# Tuning a minibinder for a DUF4145 domain-containing protein

The target is a DUF4145 domain-containing protein from Eubacteriales.

Target sequence: MKINLDEKVKIEKAKESKQLNKKFMQDTKSDDILVIFLKAHLYMERELIKTLTETIIDENILKSTTFRQKLDLANSMGLLDGYYGVLGKINSIRNNFAHNIDYQFDEKVYDDLLSTLTKIDKDDFLSEYEMWKNMLYTKDIPEFNFKLQLLLSNIWFALVSCRATAKEAIELRLKEKELETISKYQK

Starting binder: GFKAALEELESPFQKELAARIAEVRENIGDEGAAAARIREIEDEMLDEYKVPYMQIVNDHPAERAQ

Structure prediction before any mutation:
Amino acid sequence: MKINLDEKVKIEKAKESKQLNKKFMQDTKSDDILVIFLKAHLYMERELIKTLTETIIDENILKSTTFRQKLDLANSMGLLDGYYGVLGKINSIRNNFAHNIDYQFDEKVYDDLLSTLTKIDKDDFLSEYEMWKNMLYTKDIPEFNFKLQLLLSNIWFALVSCRATAKEAIELRLKEKELETISKYQK
Amino acid sequence: GFKAALEELESPFQKELAARIAEVRENIGDEGAAAARIREIEDEMLDEYKVPYMQIVNDHPAERAQ
Repeated sequence: MKINLDEKVKIEKAKESKQLNKKFMQDTKSDDILVIFLKAHLYMERELIKTLTETIIDENILKSTTFRQKLDLANSMGLLDGYYGVLGKINSIRNNFAHNIDYQFDEKVYDDLLSTLTKIDKDDFLSEYEMWKNMLYTKDIPEFNFKLQLLLSNIWFALVSCRATAKEAIELRLKEKELETISKYQK
Repeated sequence: GFKAALEELESPFQKELAARIAEVRENIGDEGAAAARIREIEDEMLDEYKVPYMQIVNDHPAERAQ
């Protein structure tokens, strides 16, 4: 009975994850790299807002804040599990698009973005991309746009996963602060 | 292990894609319309299989660390 209940919860979470990924991919599909980035950035900011408000932060505080301010706040609370750097790079790229009419997302910018990932996350993404590319029938899909969309999907999904564990991350950080405070006053 | 789990995902993906392409070619005579429909099917199938793929990756961390 208990094992069957745990399996039902896993099945329901997998189904929700499929629907979330499906919506992200549908909304970010574009021939225009600017559109891919703008929509992915909006999805990531929404996850930052949810992560912050589902733990401790009042939504009203966030209404006038920037992506960078939300990112810095979530990172200072220990909620990002090492994804601070890649999210910061995505925000920088989006801002370049917004402030420079001649800005182009080329291979160097892609390489810079990719370099903000851990070796494991980078290798996982590259393996996934090659697997999907090799299984597709249509070989004339704009390869670079597809690769970029997959990369952003992986980063967004990692942020969704960070949100799912955010309560536990806060509890751990509060415990660490409590122990630090006890140590200060017992000396 | 990880390789076997990937094969259990890849095989049904390829089989389903081949079947849906065959159906498109049987029912859509216009080459442009057929190509567009096949690209839509590929997008739909990628969306459907992405999370099962991620579960396989997450279930085999030791094999991925190499």

All structures and binding changes here come from a computer model's assessment of predicted interfaces, not from measurement.

## Round 1: Y49L and R64A

In the starting binder, our first baseline, Y49 rests against the target's W132 and R64 forms a salt bridge with the target's D124. The variant is expected to be a much weaker binder and is dropped. It has no reliable pose, perhaps because an aromatic contact and a charge pair disappear together.

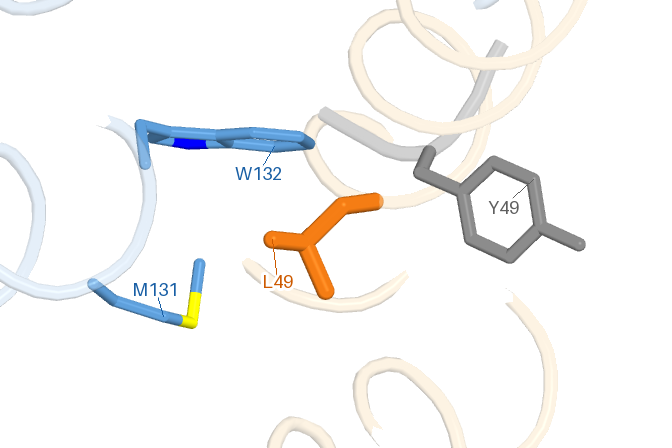
Y49L beside target M131 and W132, with the old side chain gray, the new one orange and target residues blue. These views use one predicted model apiece and draw its polar contacts as dashes; the text counts only contacts that most of the models share.

## Round 2: R25N and E42Q

The binder's R25 hydrogen-bonds to target Y137, while E42 bonds to the backbone of that loop and to T138. Much weaker binding is expected, so the baseline stays. The model cannot place this variant confidently. Asparagine may fall short of the loop, and neutral glutamine may accept hydrogen bonds less well than glutamate.

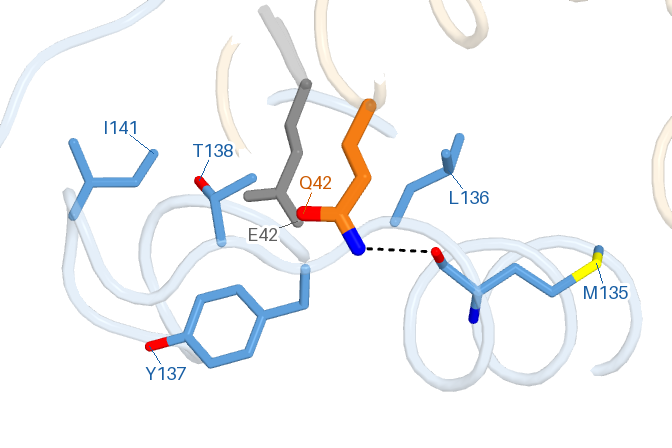
E42Q beside target residues M135 to T138 and I141.

## Round 3: E10R and K50T

Binder E10 lies against target M131 and M135; K50 pairs with target E128 and hydrogen-bonds to N154. This pair, too, is expected to make a far weaker binder and is discarded. No dependable pose emerges, leaving it unclear whether the charge reversal or the shortened side chain is responsible.

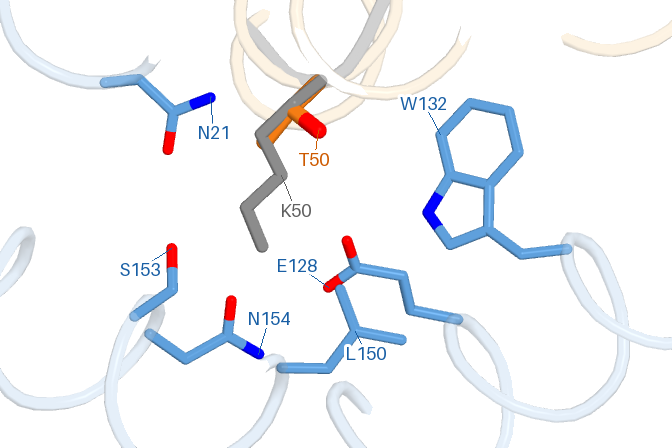
K50T overlaid on the baseline pose, near target N21, E128, W132 and N154.

## Round 4: E10A and P61M

E10 sits on the target's two methionines, and P61, in the binder's second helix, has no consistent partner. The result is expected to be a stronger binder and becomes the baseline.

M61 reaches target F157, while A10 only grazes M131. The pose shifts, bringing binder F2 and K3 onto the target's D124–E128 stretch as L9 and F13 leave W132. Removing a charge from a greasy patch and replacing a helix-straining proline could both help.

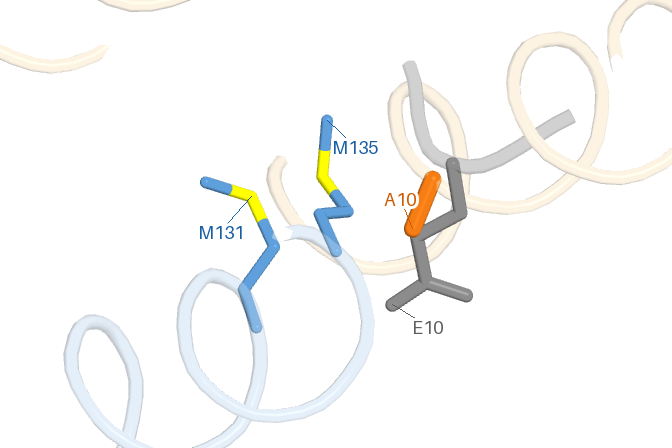
E10A beside target M131 and M135.

## Round 5: K50R and Y53M

Binder K50 now touches target K18, N21 and W132. Y53 hydrogen-bonds to target E128 and W132 and leans on M131. The expectation is a much weaker binder, and neither change is kept.

R50 retains lysine's contacts and adds K22, whereas M53 loses E128 and both hydrogen bonds. Losing the ring may hurt, as may crowding arginine against two lysines.

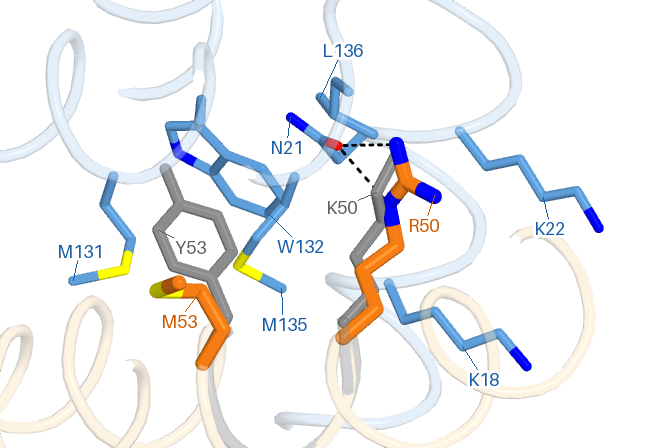
K50R and Y53M among target K18, N21, K22, M131 and W132.

## Round 6: F13Y and Q55L

F13, in the binder's first helix, contacts target M135, and Q55 hydrogen-bonds to target E7. Binding is expected to strengthen, so both changes enter the baseline.

Y13 stays on M135, and L55 nestles against target K10, I11 and A14. Binder I21, R25 and I38 also regain target Y137. The broader packing may explain the gain.

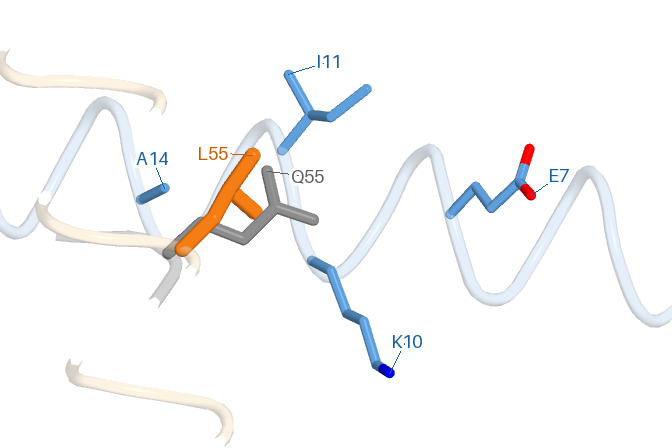
Q55L beside target E7, K10, I11 and A14.

## Round 7: L6E and R39L

Binder L6 sits against target S127, E128 and M131, while R39 forms a salt bridge with target D140. This version is expected to bind far more weakly and is set aside. Its pose is uncertain. A glutamate beside E128 plausibly causes repulsion, and leucine cannot replace the salt bridge.

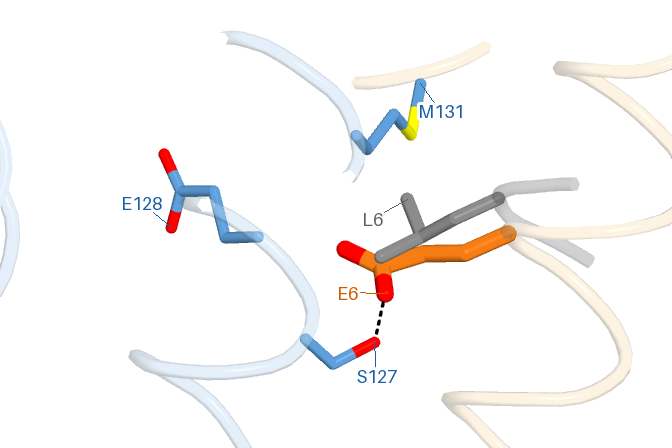
L6E beside target S127, E128 and M131.

## Round 8: Q14N and L55Q

Binder Q14 hydrogen-bonds to the backbone of target N134, and L55 covers target K10, I11 and A14. A stronger binder is expected, and it takes over as the baseline.

N14 bonds to the backbone at both N134 and L136, suggesting that the shorter amide fits this turn better. Q55 recovers its bond to E7. With that reversal, the leucine from round 6 is evidently not needed for a predicted gain.

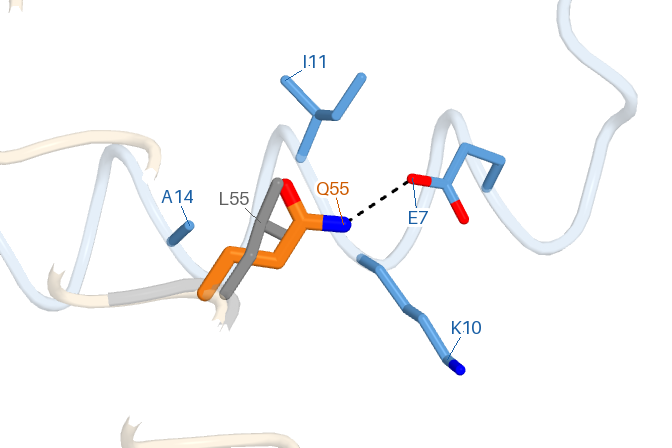
L55Q beside target E7, K10, I11 and A14.

## Round 9: L46V and Y53F

Binder L46 touches target Y137, and Y53 hydrogen-bonds to target E128 while lying against M131 and W132. Expected binding is essentially unchanged, so the baseline stands.

V46 still reaches Y137, and F53 keeps the packing without the hydrogen bond. Read alongside round 5, this suggests that the ring matters more than the hydroxyl.

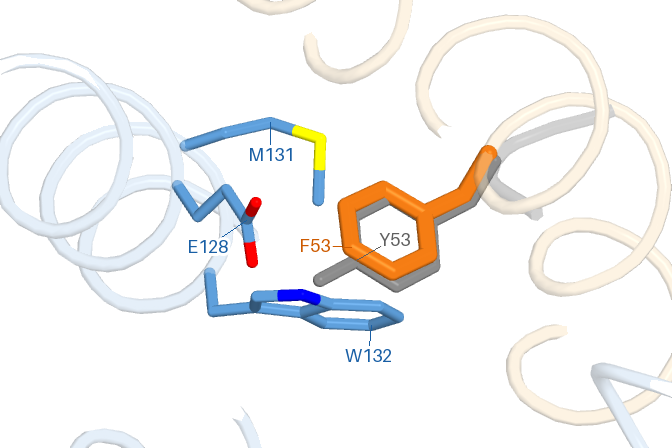
Y53F beside target E128, M131 and W132.

## Round 10: R39K and L46A

The binder's R39 contacts target T138 and pairs with D140; L46 rests on target Y137. Together the changes are expected to give a much weaker binder, and they are abandoned.

K39 finds no lasting partner, A46 merely brushes W132, and binder N14 loses both backbone bonds. Charge alone may not suffice at 39, and alanine may be too small where valine was tolerated.

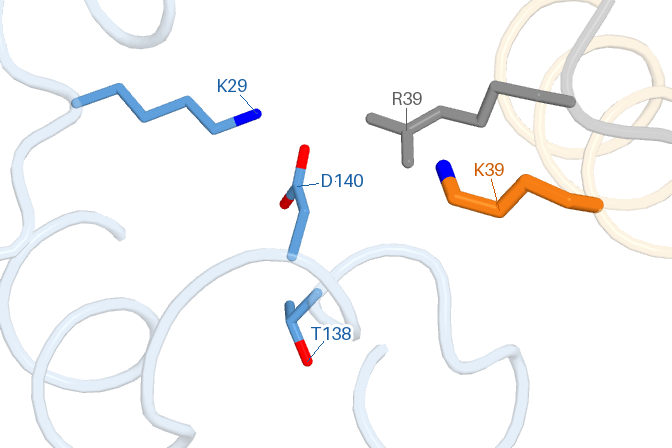
R39K near target K29, T138 and D140.

## Round 11: N14K and N58L

Binder N14 holds the target backbone at N134 and L136, and N58 hydrogen-bonds to target S17. The variant is expected to be far weaker, leaving the baseline in place.

L58 gains packing on target K13, A14 and F157, but K14 hardly reaches N134, and binder I17's position is not yet altered, yet its leucine loses L136. Binder E42 also loses contacts with T138. The added packing probably cannot repay the looser grip on the loop.

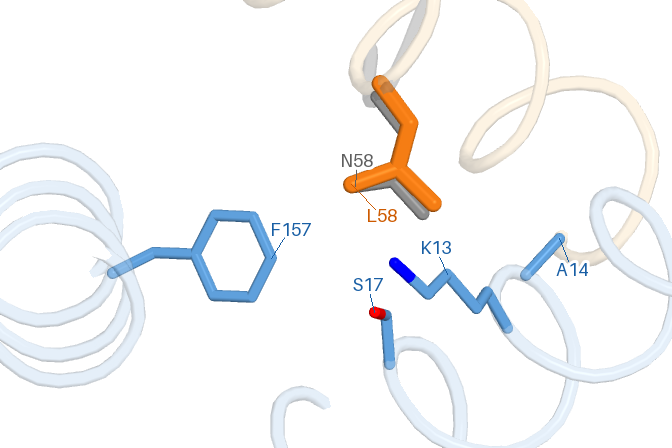
N58L beside target K13, A14, S17 and F157.

## Round 12: L17I and K50N

Binder L17 touches target L136, while K50 lies against target K18 and W132 and hydrogen-bonds to N21. This design is expected to be a stronger binder and is carried forward.

I17 and N50 keep the packing partners, and the N21 bond disappears, so the contacts do not explain the gain. One possibility is less repulsion from the target's K18.

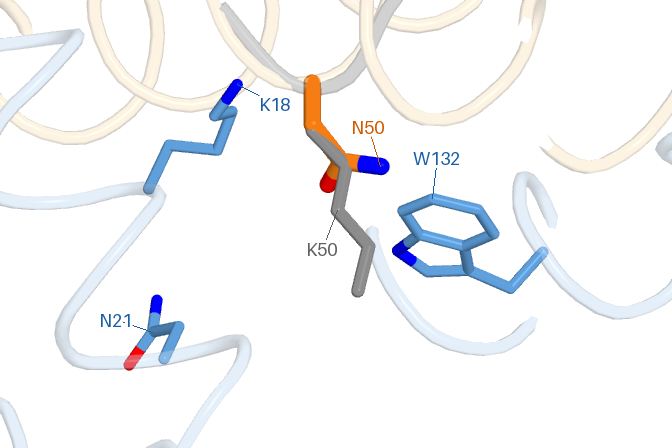
K50N beside target K18, N21 and W132.

## Round 13: V51M and M54S

Binder V51 contacts target K15 and K18; M54 spans target A14, S17, K18, N21 and F157. The variant is expected to bind about as well as the baseline, which is retained.

S54 keeps only A14, while M51 spreads across I11, A14 and K15. Packing gained at one position may offset packing lost at the other.

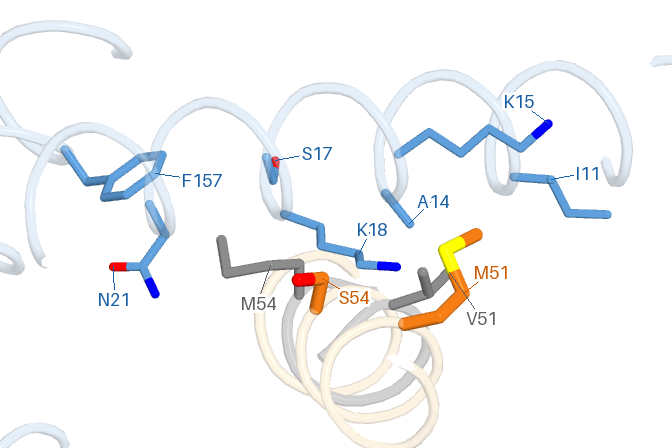
V51M and M54S among target I11, A14, K15, K18 and F157.

## Round 14: D47L and R64L

Binder D47 forms salt bridges with target K18 and K22. R64 does likewise with target D121 and D124, and touches I120. A weaker binder is expected, so both changes are dropped.

L64 keeps I120, but L47 scarcely meets K18. The lost charge pairs are the likely cost.

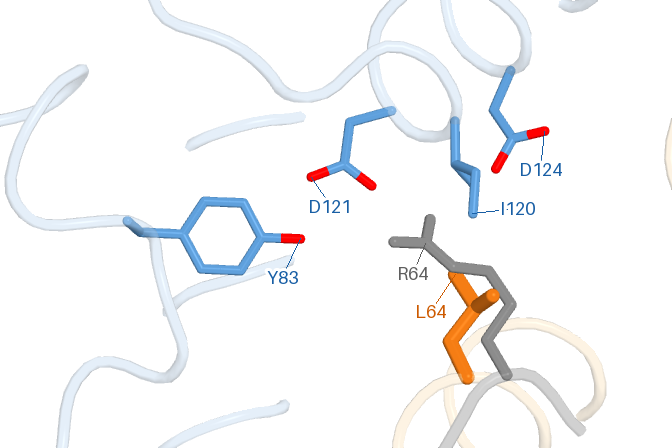
R64L beside target Y83, I120, D121 and D124.

## Round 15: E42V and Y53W

Binder E42 hydrogen-bonds to target T138, including its backbone, and Y53 bonds to target E128 and W132. Expected binding falls steeply, and the baseline holds. No convincing pose is found. Valine cannot make glutamate's bonds, and tryptophan may be too bulky here.

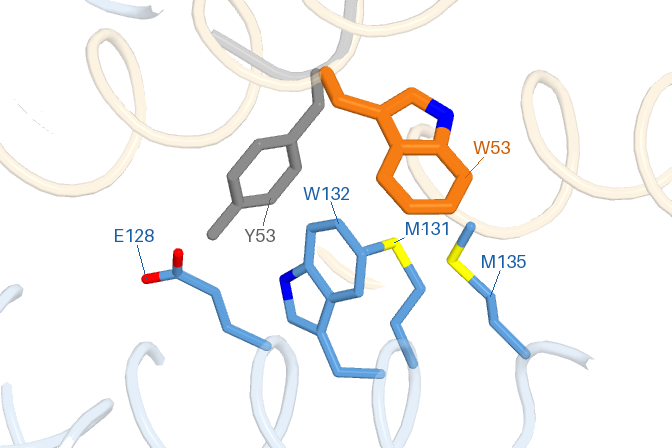
Y53W overlaid on the baseline pose, beside target E128, M131, W132 and M135.

## Round 16: E42A and N58D

Binder E42 grips target T138, and N58 hydrogen-bonds to target S17. The design is expected to be a much weaker binder and is not kept.

Neither new residue holds a steady contact. The pose moves, binder D43 pairs with target K18 and K22, and binder Y13 and N14 lose bonds to the loop. All three replacements of E42 fare badly, suggesting it is an anchor, though none is tested alone.

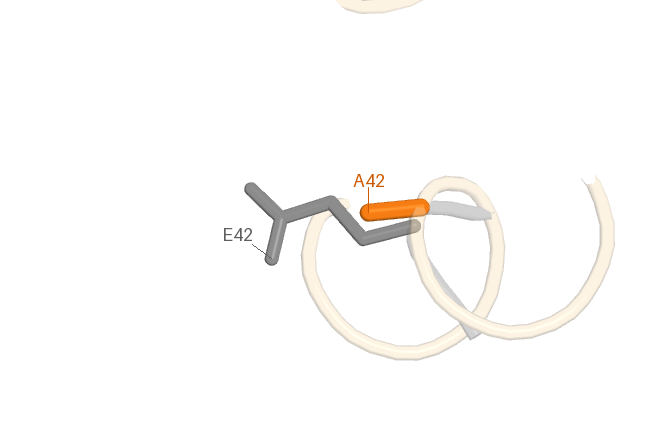
E42A, with the baseline binder overlaid on the variant's pose.

## The final design

The best design comes from round 12 and carries E10A, F13Y, Q14N, L17I, K50N and P61M. It is expected to be a much stronger binder than the start, with a confidently predicted interface.

Final binder: GFKAALEELASPYNKEIAARIAEVRENIGDEGAAAARIREIEDEMLDEYNVPYMQIVNDHMAERAQ

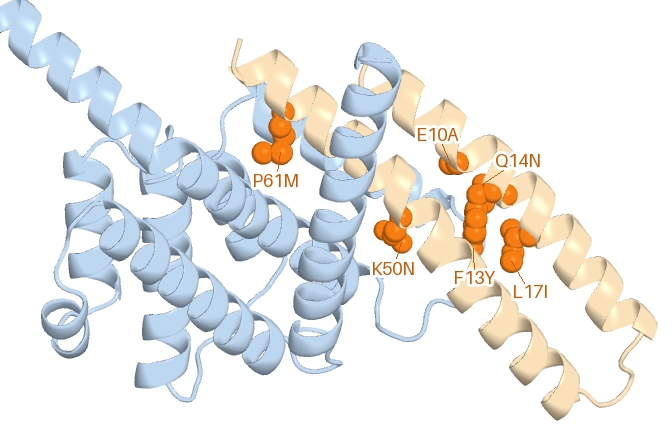
The final complex, with the target pale blue, the binder pale orange and changed side chains as orange spheres.

## What the target asks of a binder

Because every round changes two residues, individual preferences are inferences. At the target's N134–T138 segment, the predictions favor hydrogen bonds from binder Y13, N14, R39 and E42, backed by aliphatic residues at 17 and 46, the latter at least valine-sized.

Around target M131 and W132, they favor leucine at binder position 6, alanine at 10, neutral asparagine at 50, and tyrosine or phenylalanine at 53. Binder M54 and M61 cover target F157, though M54 can shrink when 51 grows. Complementary charges complete the interface: binder D47 faces target K18 and K22, and binder R64 faces target D121 and D124.

The predictions argue against replacing binder E42 or R39, putting an acid at 6 near target E128, shrinking 46 to alanine, using methionine or tryptophan at 53, and trading salt bridges or backbone hydrogen bonds for hydrophobic bulk.